Our target is a PH domain-containing protein, with this sequence: MQPDEKIQAHVVSIWRESKKFLSIGGKEGMLVLTDKHLMFIHKTEAKMKWWKAITQRQVINFIRSKNTMIRHDGYDEEDLMNDVEDKRNTELSFDDISNISFEEKTWGSVLELEYEQDGKKEKFQYSIAQDWVKYPAKEPTKYMKVDWAPFVQYIKDRQKFTK

We start from a helical minibinder of 93 residues: MSDKKVKKIALSLLEAIKQSIKGFPEHQQDKILEAIEELKERVEKVNLERSWDKIEKESKEFAKKNGNLSYKEIMEYLKGLFKAIEEEEEREQ

Folding the sequences together gives this model.
Amino acid sequence: MQPDEKIQAHVVSIWRESKKFLSIGGKEGMLVLTDKHLMFIHKTEAKMKWWKAITQRQVINFIRSKNTMIRHDGYDEEDLMNDVEDKRNTELSFDDISNISFEEKTWGSVLELEYEQDGKKEKFQYSIAQDWVKYPAKEPTKYMKVDWAPFVQYIKDRQKFTK
Amino acid sequence: MSDKKVKKIALSLLEAIKQSIKGFPEHQQDKILEAIEELKERVEKVNLERSWDKIEKESKEFAKKNGNLSYKEIMEYLKGLFKAIEEEEEREQ
Repeated sequence: MQPDEKIQAHVVSIWRESKKFLSIGGKEGMLVLTDKHLMFIHKTEAKMKWWKAITQRQVINFIRSKNTMIRHDGYDEEDLMNDVEDKRNTELSFDDISNISFEEKTWGSVLELEYEQDGKKEKFQYSIAQDWVKYPAKEPTKYMKVDWAPFVQYIKDRQKFTK
Repeated sequence: MSDKKVKKIALSLLEAIKQSIKGFPEHQQDKILEAIEELKERVEKVNLERSWDKIEKESKEFAKKNGNLSYKEIMEYLKGLFKAIEEEEEREQ
């Protein structure tokens, strides 16, 4: 992450799942889109209280507007810079992304991503979880319908501009 | 057992799985149904004669469960069939 980099979108309550055939499970986190990178930041215990408050506000905001190009108070570029130092988190330049799209399902809106980083190809899908079960393992039970189009278009525009 | 008969068993297993998941959450049903459609296509493109024992065993085991299966258990049956198909695909290259 660069010093002058600015957050453009910040979506919490994300369930990331591998698109590997017949995969099970996923990872909870947030997507942070900047003018240079797309990041996936894993949820941690240190963020639990903040995370609950932001998720509640996000759900309310999505009732009013489905646009995924949203920001949340209380999380800024300094917080993001610290978070990307954690090796569990993903930081992608737009050049790492080979495909980005979305699909509307009857149960929710799914962002789809293919990328290559450090010689390793990955395929993931991202959904916004609205409800969860925690036992025997954490898993979403309900997902949200949102508009991923502006989020996807921002990345595609940046890819065209930098190429 | 002939390739044609083995394929019939595999396709019948996939249809039985499809019926057994109708009570699952919609996102789980969608994932399983997409996997079933992919597996049906791949079954038709490979010779399964050598895999008859594995496929018949999986089909008989599934039938014994009589629809009492979790999402994870369903995914394991699909993985078993996929592995059999994948092995035969590799031999045909």

The site combines target strand residues E17, Q125, E139, T141 and Y143 with two loop segments, one carrying the greasy F21, L22 and I24 along with S23, the other T106 and W107. The binder's second helix reaches both segments: E26, H27 and D30 gather around target W107, while A35, E38 and L39 lie against target F21. Its fourth helix brings M75, L78, K79 and F82 to target L22.

Every structure here, and every gain, loss or tie, comes from computation rather than measurement. Each variant is built on the best design so far, which we call the working design, and compared with it.

We begin with K8Q/A35G/E76L/K79Q, which is expected to leave affinity about the same. Binder position 8, in the first helix, has no lasting contact with the target either way. Glycine at 35 only grazes target F21 and L22, where alanine rested against F21. On the fourth helix, L76 settles against target I24, which glutamate merely brushed, and Q79 keeps the contact with L22 while adding a hydrogen bond to its backbone. Gains and losses may cancel, or all may be small. We keep the starting design.

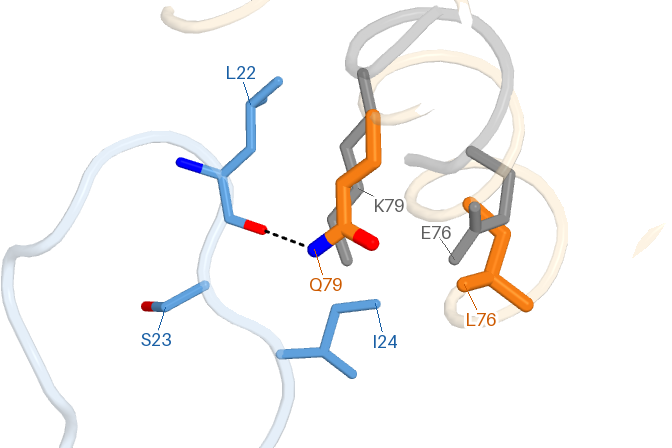
Binder mutations K79Q and E76L beside target L22, S23 and I24, with old side chains in gray, new ones in orange and target residues in blue. Only one of the repeated predictions is pictured each time, with dashes for its possible hydrogen bonds; the text follows the consensus of the predictions, so the two can differ.

H27I is far inferior by the score. The binder's histidine sits against target W107, T141 and Y143, and with isoleucine the complex can no longer be placed with confidence. A flat ring with polar nitrogens plausibly suits this aromatic, partly polar surface in a way that a branched hydrocarbon cannot. Histidine stays.

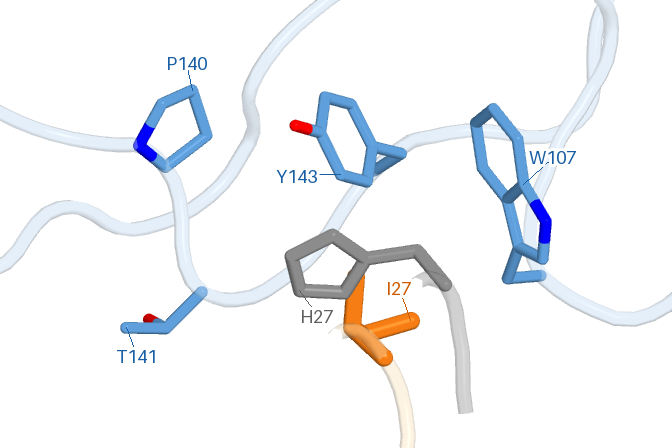
H27I on the binder, with target W107, P140, T141 and Y143.

L39Q is expected to reduce affinity sharply. This leucine, farther along the second helix, lies against target F21, and the glutamine variant has no reliable binding arrangement. The likely cost is putting an amide where a hydrocarbon covered an aromatic ring, though the leucine may also help hold the binder's helices together. We keep it.

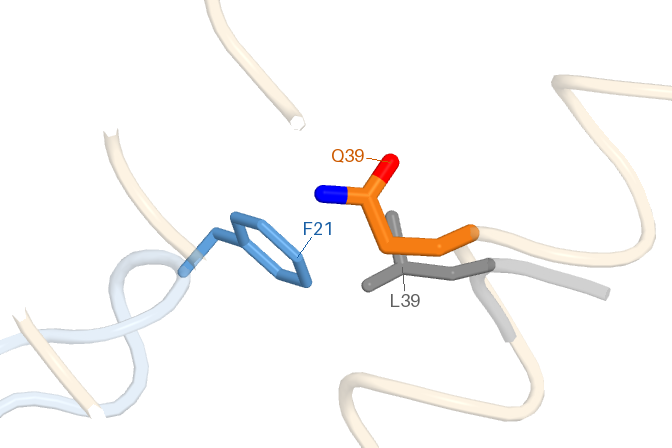
L39Q on the binder, next to target F21.

With D30L, the score again marks the variant as far inferior. The binder's aspartate both touches target W107 and forms a hydrogen bond with it. Leucine might seem a natural partner for tryptophan, but its side chain cannot make that bond, and the model finds no convincing placement. The polar interaction appears to matter, and D30 remains.

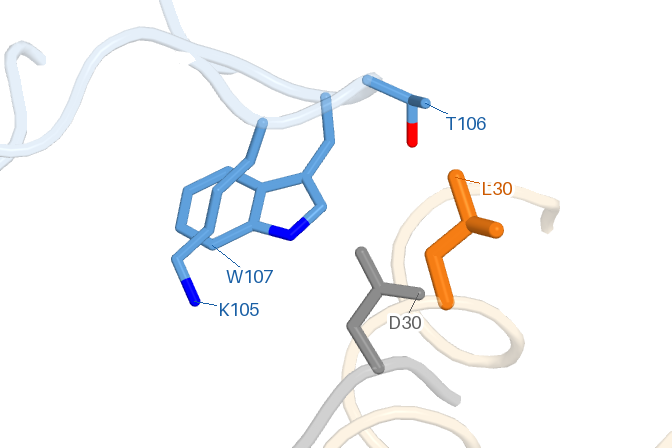
D30L on the binder, alongside target K105, T106 and W107.

K79L is expected to reduce affinity, plainly but less drastically. On the fourth helix, both lysine and leucine lie against target L22, so the contacts alone do not explain the loss. Since glutamine was tolerated in the earlier combination, this position may prefer a side chain with a polar tip. We leave the leucine behind.

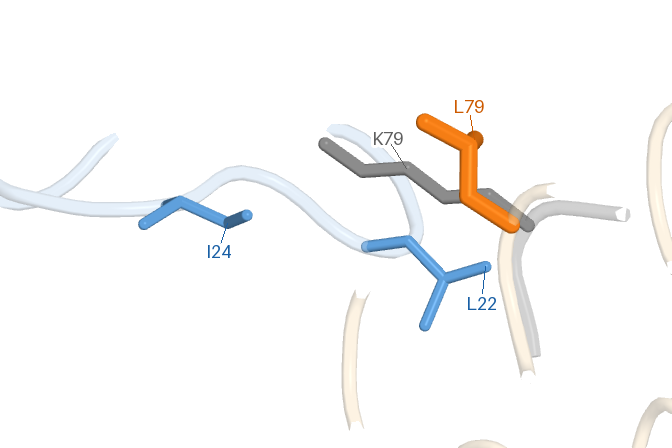
K79L on the binder, near target L22 and I24.

The combination K31H/E38L/L39P/M75E comes out far inferior by the score. Binder K31 had a salt bridge to target E17 and a hydrogen bond to the backbone of S23. E38 and L39 met target F21, and M75 met L22 and I24. With all of them replaced, the binding arrangement is uncertain. Proline inside a helix and a charge against two greasy residues are both suspects, but we cannot divide the blame, and we keep none of these mutations.

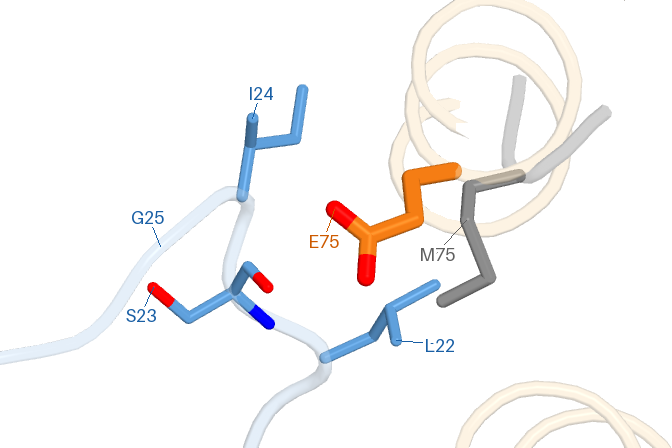
M75E on the binder, with target L22, S23, I24 and G25.

For L78F, the expectation is reduced affinity. Both side chains reach target L22 from the binder's fourth helix, so no partner is lost or gained. The larger, stiffer ring may simply fit less well, although the contacts do not establish that. Leucine stays.

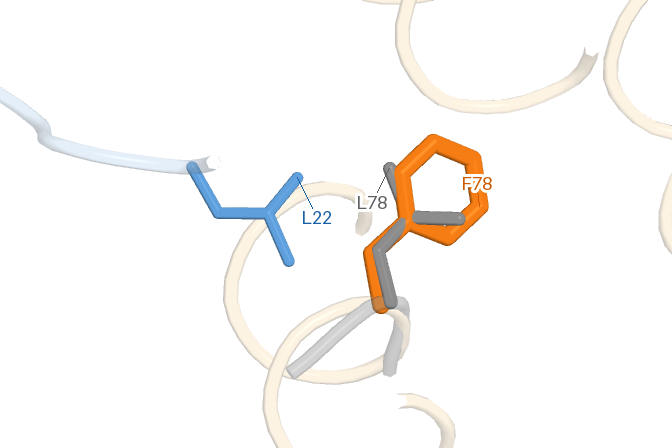
L78F on the binder, beside target L22.

H27V/A35D/M75R/K79W is expected to reduce affinity greatly. It removes the binder's histidine from target W107, T141 and Y143, puts charges where A35 met F21 and M75 met L22 and I24, and adds a bulky ring by L22. No trustworthy complex emerges. Valine could share isoleucine's problem at position 27, but any of the others could contribute. The working design is still the one we started with.

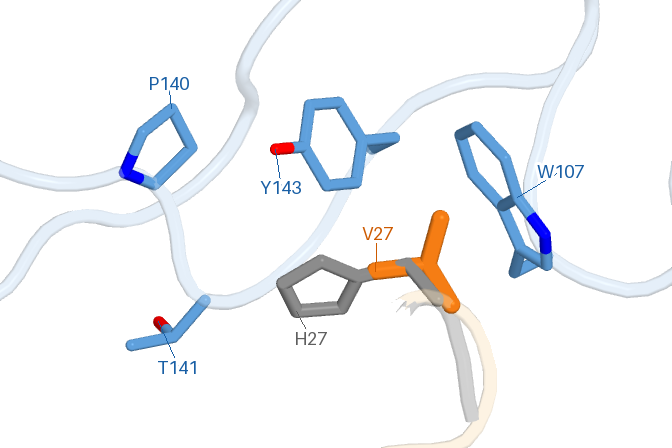
H27V, with the variant laid onto the earlier design's pose, near target W107, P140, T141 and Y143.

F82D is superior by the score. Binder F82, on the fourth helix, lies against target F21 and L22, and the aspartate touches the same pair. General chemistry would favor phenylalanine beside such neighbors, and the contacts offer no clear explanation. Perhaps a smaller side chain lets the target loop settle more comfortably. We carry F82D into the working design.

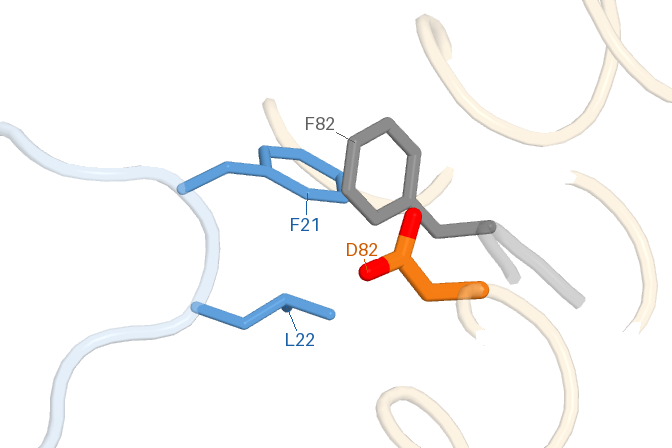
F82D on the binder, facing target F21 and L22.

On that background, H27Q/K31Y/E38Y/L78Q is expected to reduce affinity steeply. In the working design, binder H27 meets target W107 and Y143, and K31 forms hydrogen bonds with both the backbone and side chain of S23. E38 rests on target F21 and L78 on L22. The variant disturbs all these places at once and cannot be positioned reliably, so no single mutation can be held responsible. We discard the set.

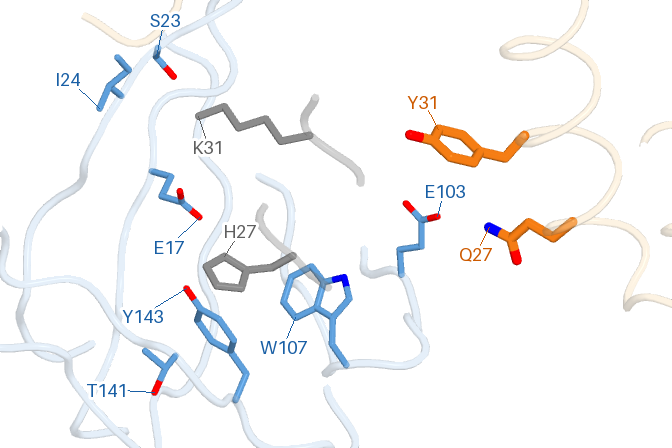
H27Q and K31Y, with the variant laid onto the earlier design's pose, among target residues including E17, S23, W107 and Y143.

K4S/P25T/E76K/K79Q is expected to enhance affinity. Binder position 4 stays out of the interface. In the loop before the second helix, T25 now touches target T141, where proline had no steady partner. K76 gains a contact with target I24, presumably through the hydrocarbon part of its side chain. Q79 gives up lysine's contact with I24, but keeps L22 and forms a hydrogen bond to its backbone. Elsewhere, binder H27 now lies against target E17 and bonds to it, and D30 gains close contact with W107.

The interface thus seems to tighten at both ends. K79Q also appeared in a combination that made no difference, so we cannot credit it alone, or any of its companions. All four mutations join the working design.

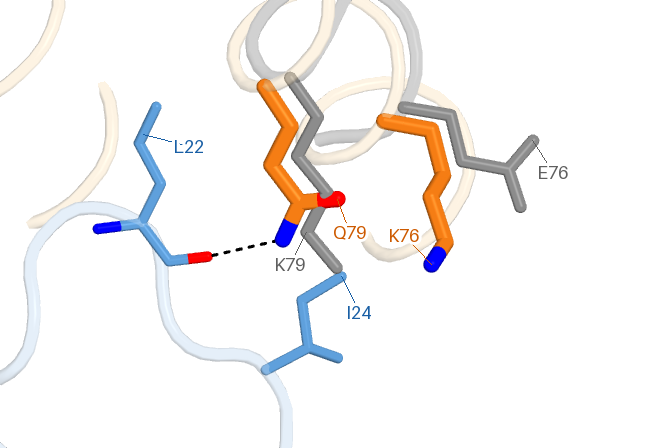
K79Q and E76K on the binder, next to target L22 and I24.

E92N is level with the working design by the score. This position lies near the binder's C terminus, and neither residue has a steady contact with the target, which probably explains the indifference. We keep glutamate.

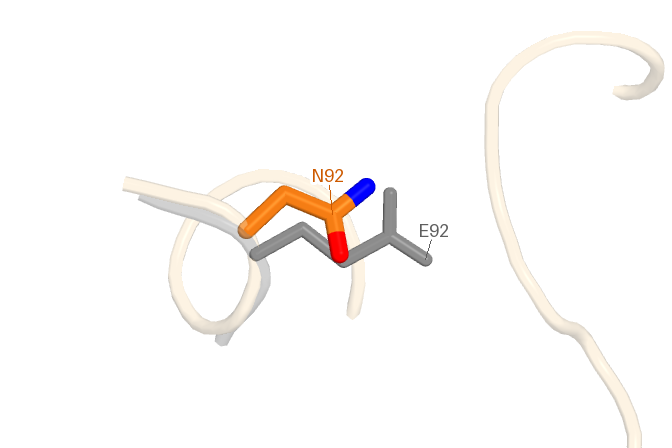
E92N on the binder, with no target residue close enough to be drawn.

By the score, E26D/Q28N/L39N/L78H is far inferior. It shortens binder E26, which lies against target W107, and Q28, which forms a hydrogen bond with E139. It also puts polar side chains in place of the leucines that meet target F21 and L22. The resulting complex is too uncertain to read. Asparagine at 39 echoes the earlier glutamine, though lost reach at 26 and 28 or the change at 78 could matter too. Nothing is carried forward.

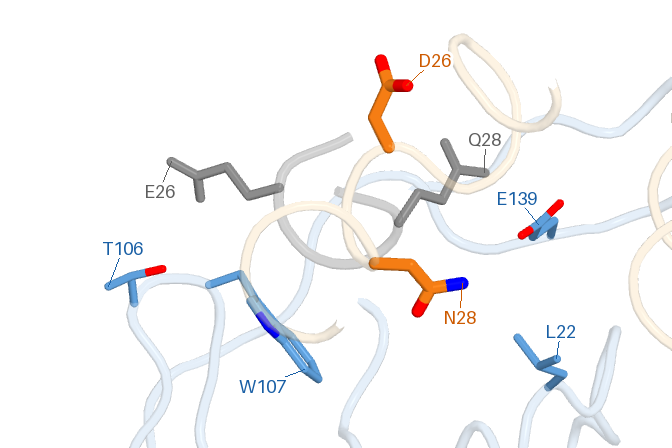
E26D and Q28N, with the variant laid onto the earlier design's pose, near target L22, T106, W107 and E139.

T25A/E26A/Y71G/K76Y is expected to cause a large reduction in affinity. Here we can still follow the contacts. Binder A25 loses target T141, and G71 loses tyrosine's light touch on E139, while A26 still meets W107 and Y76 still meets I24. Binder K31 trades its hydrogen bond to the side chain of target S23 for a salt bridge with E17, and H27 no longer lies against E17. Several small losses may add up, and glycine may loosen the fourth helix, but the mutations are not separated. The working design stands.

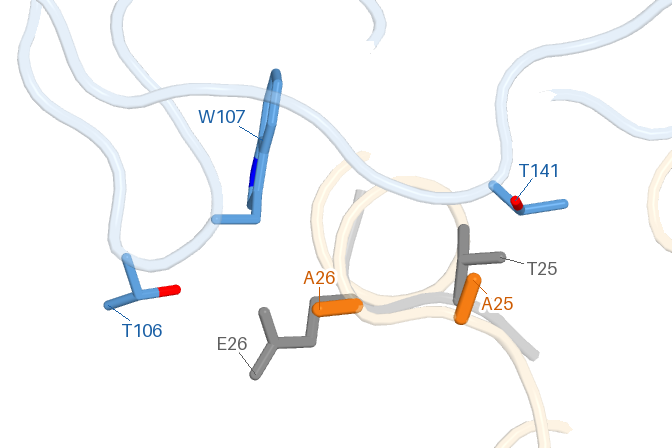
E26A and T25A on the binder, with target T106, W107 and T141.

G80A leaves expected affinity essentially unchanged. Alanine generally suits a helix better than glycine, but neither makes a lasting contact with the target from this spot on the binder's fourth helix. We retain glycine.

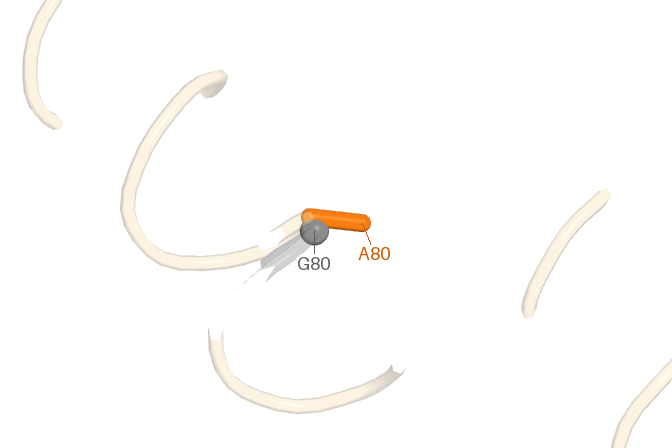
G80A on the binder, with no target residue near enough to show.

A35G, now on its own, is neither superior nor inferior by the score. As before, the binder's alanine rests against target F21, while glycine only skims F21 and L22. That methyl group apparently contributes little. With nothing gained, alanine stays.

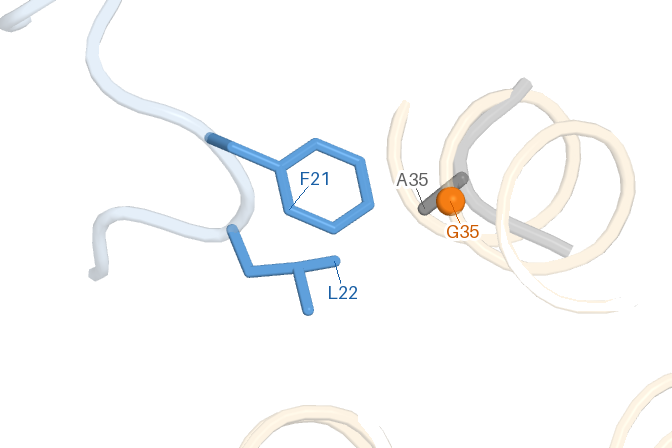
A35G on the binder, beside target F21 and L22.

K54Q is expected to make no appreciable difference to affinity. It removes a charge from the binder's third helix, at a position with no steady target contact before or after. We leave the lysine in place.

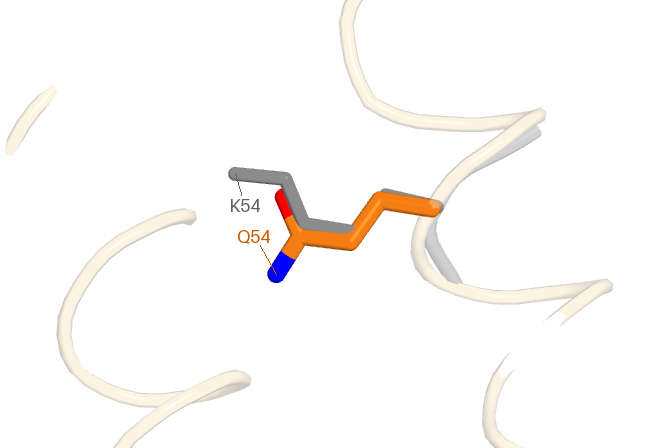
K54Q on the binder, with no target residue within drawing range.

The best design overall is therefore the start plus K4S/P25T/E76K/K79Q/F82D. It is far superior to the starting design by the score, and its interface is predicted with confidence.

Here is its sequence: MSDSKVKKIALSLLEAIKQSIKGFTEHQQDKILEAIEELKERVEKVNLERSWDKIEKESKEFAKKNGNLSYKEIMKYLQGLDKAIEEEEEREQ

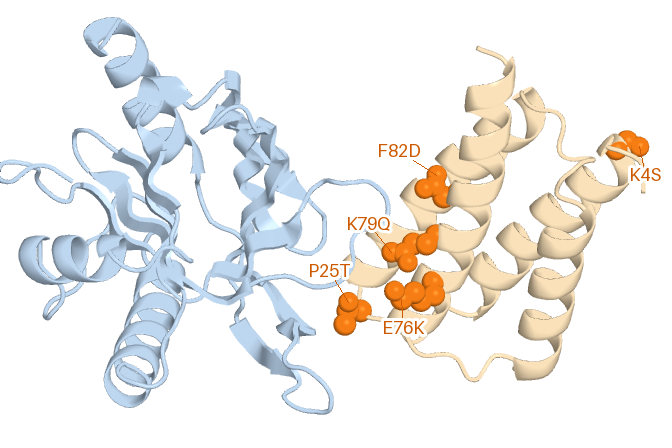
The whole final complex, with the target in pale blue, the binder in pale orange and the side chains that differ from the start as orange spheres.

So what does this target want? The predictions favor a binder that holds two patches together. Around target W107, they favor histidine at binder position 27, which also reaches Y143 and E17, and a hydrogen-bonding aspartate at 30. In the best design these are flanked by T25 on target T141, E26 on W107, Q28 bonded to E139 and K31 bonded to S23, although none of those is tested alone.

At the target loop carrying F21, L22 and I24, the predictions favor leucine at binder positions 39 and 78, and aspartate over phenylalanine at 82. The best design also covers I24 with K72, M75 and K76, touches F21 with E38, and bonds to the backbone of L22 through Q79. Position 35 accepts alanine or glycine, and the single mutations away from the interface change little.

The predictions argue against branched hydrocarbons at 27 and 30, a polar residue at 39, a bulky ring at 78 and leucine at 79. Even at this greasy, aromatic site, they favor a close fit with well-placed polar groups over simply adding hydrophobic bulk.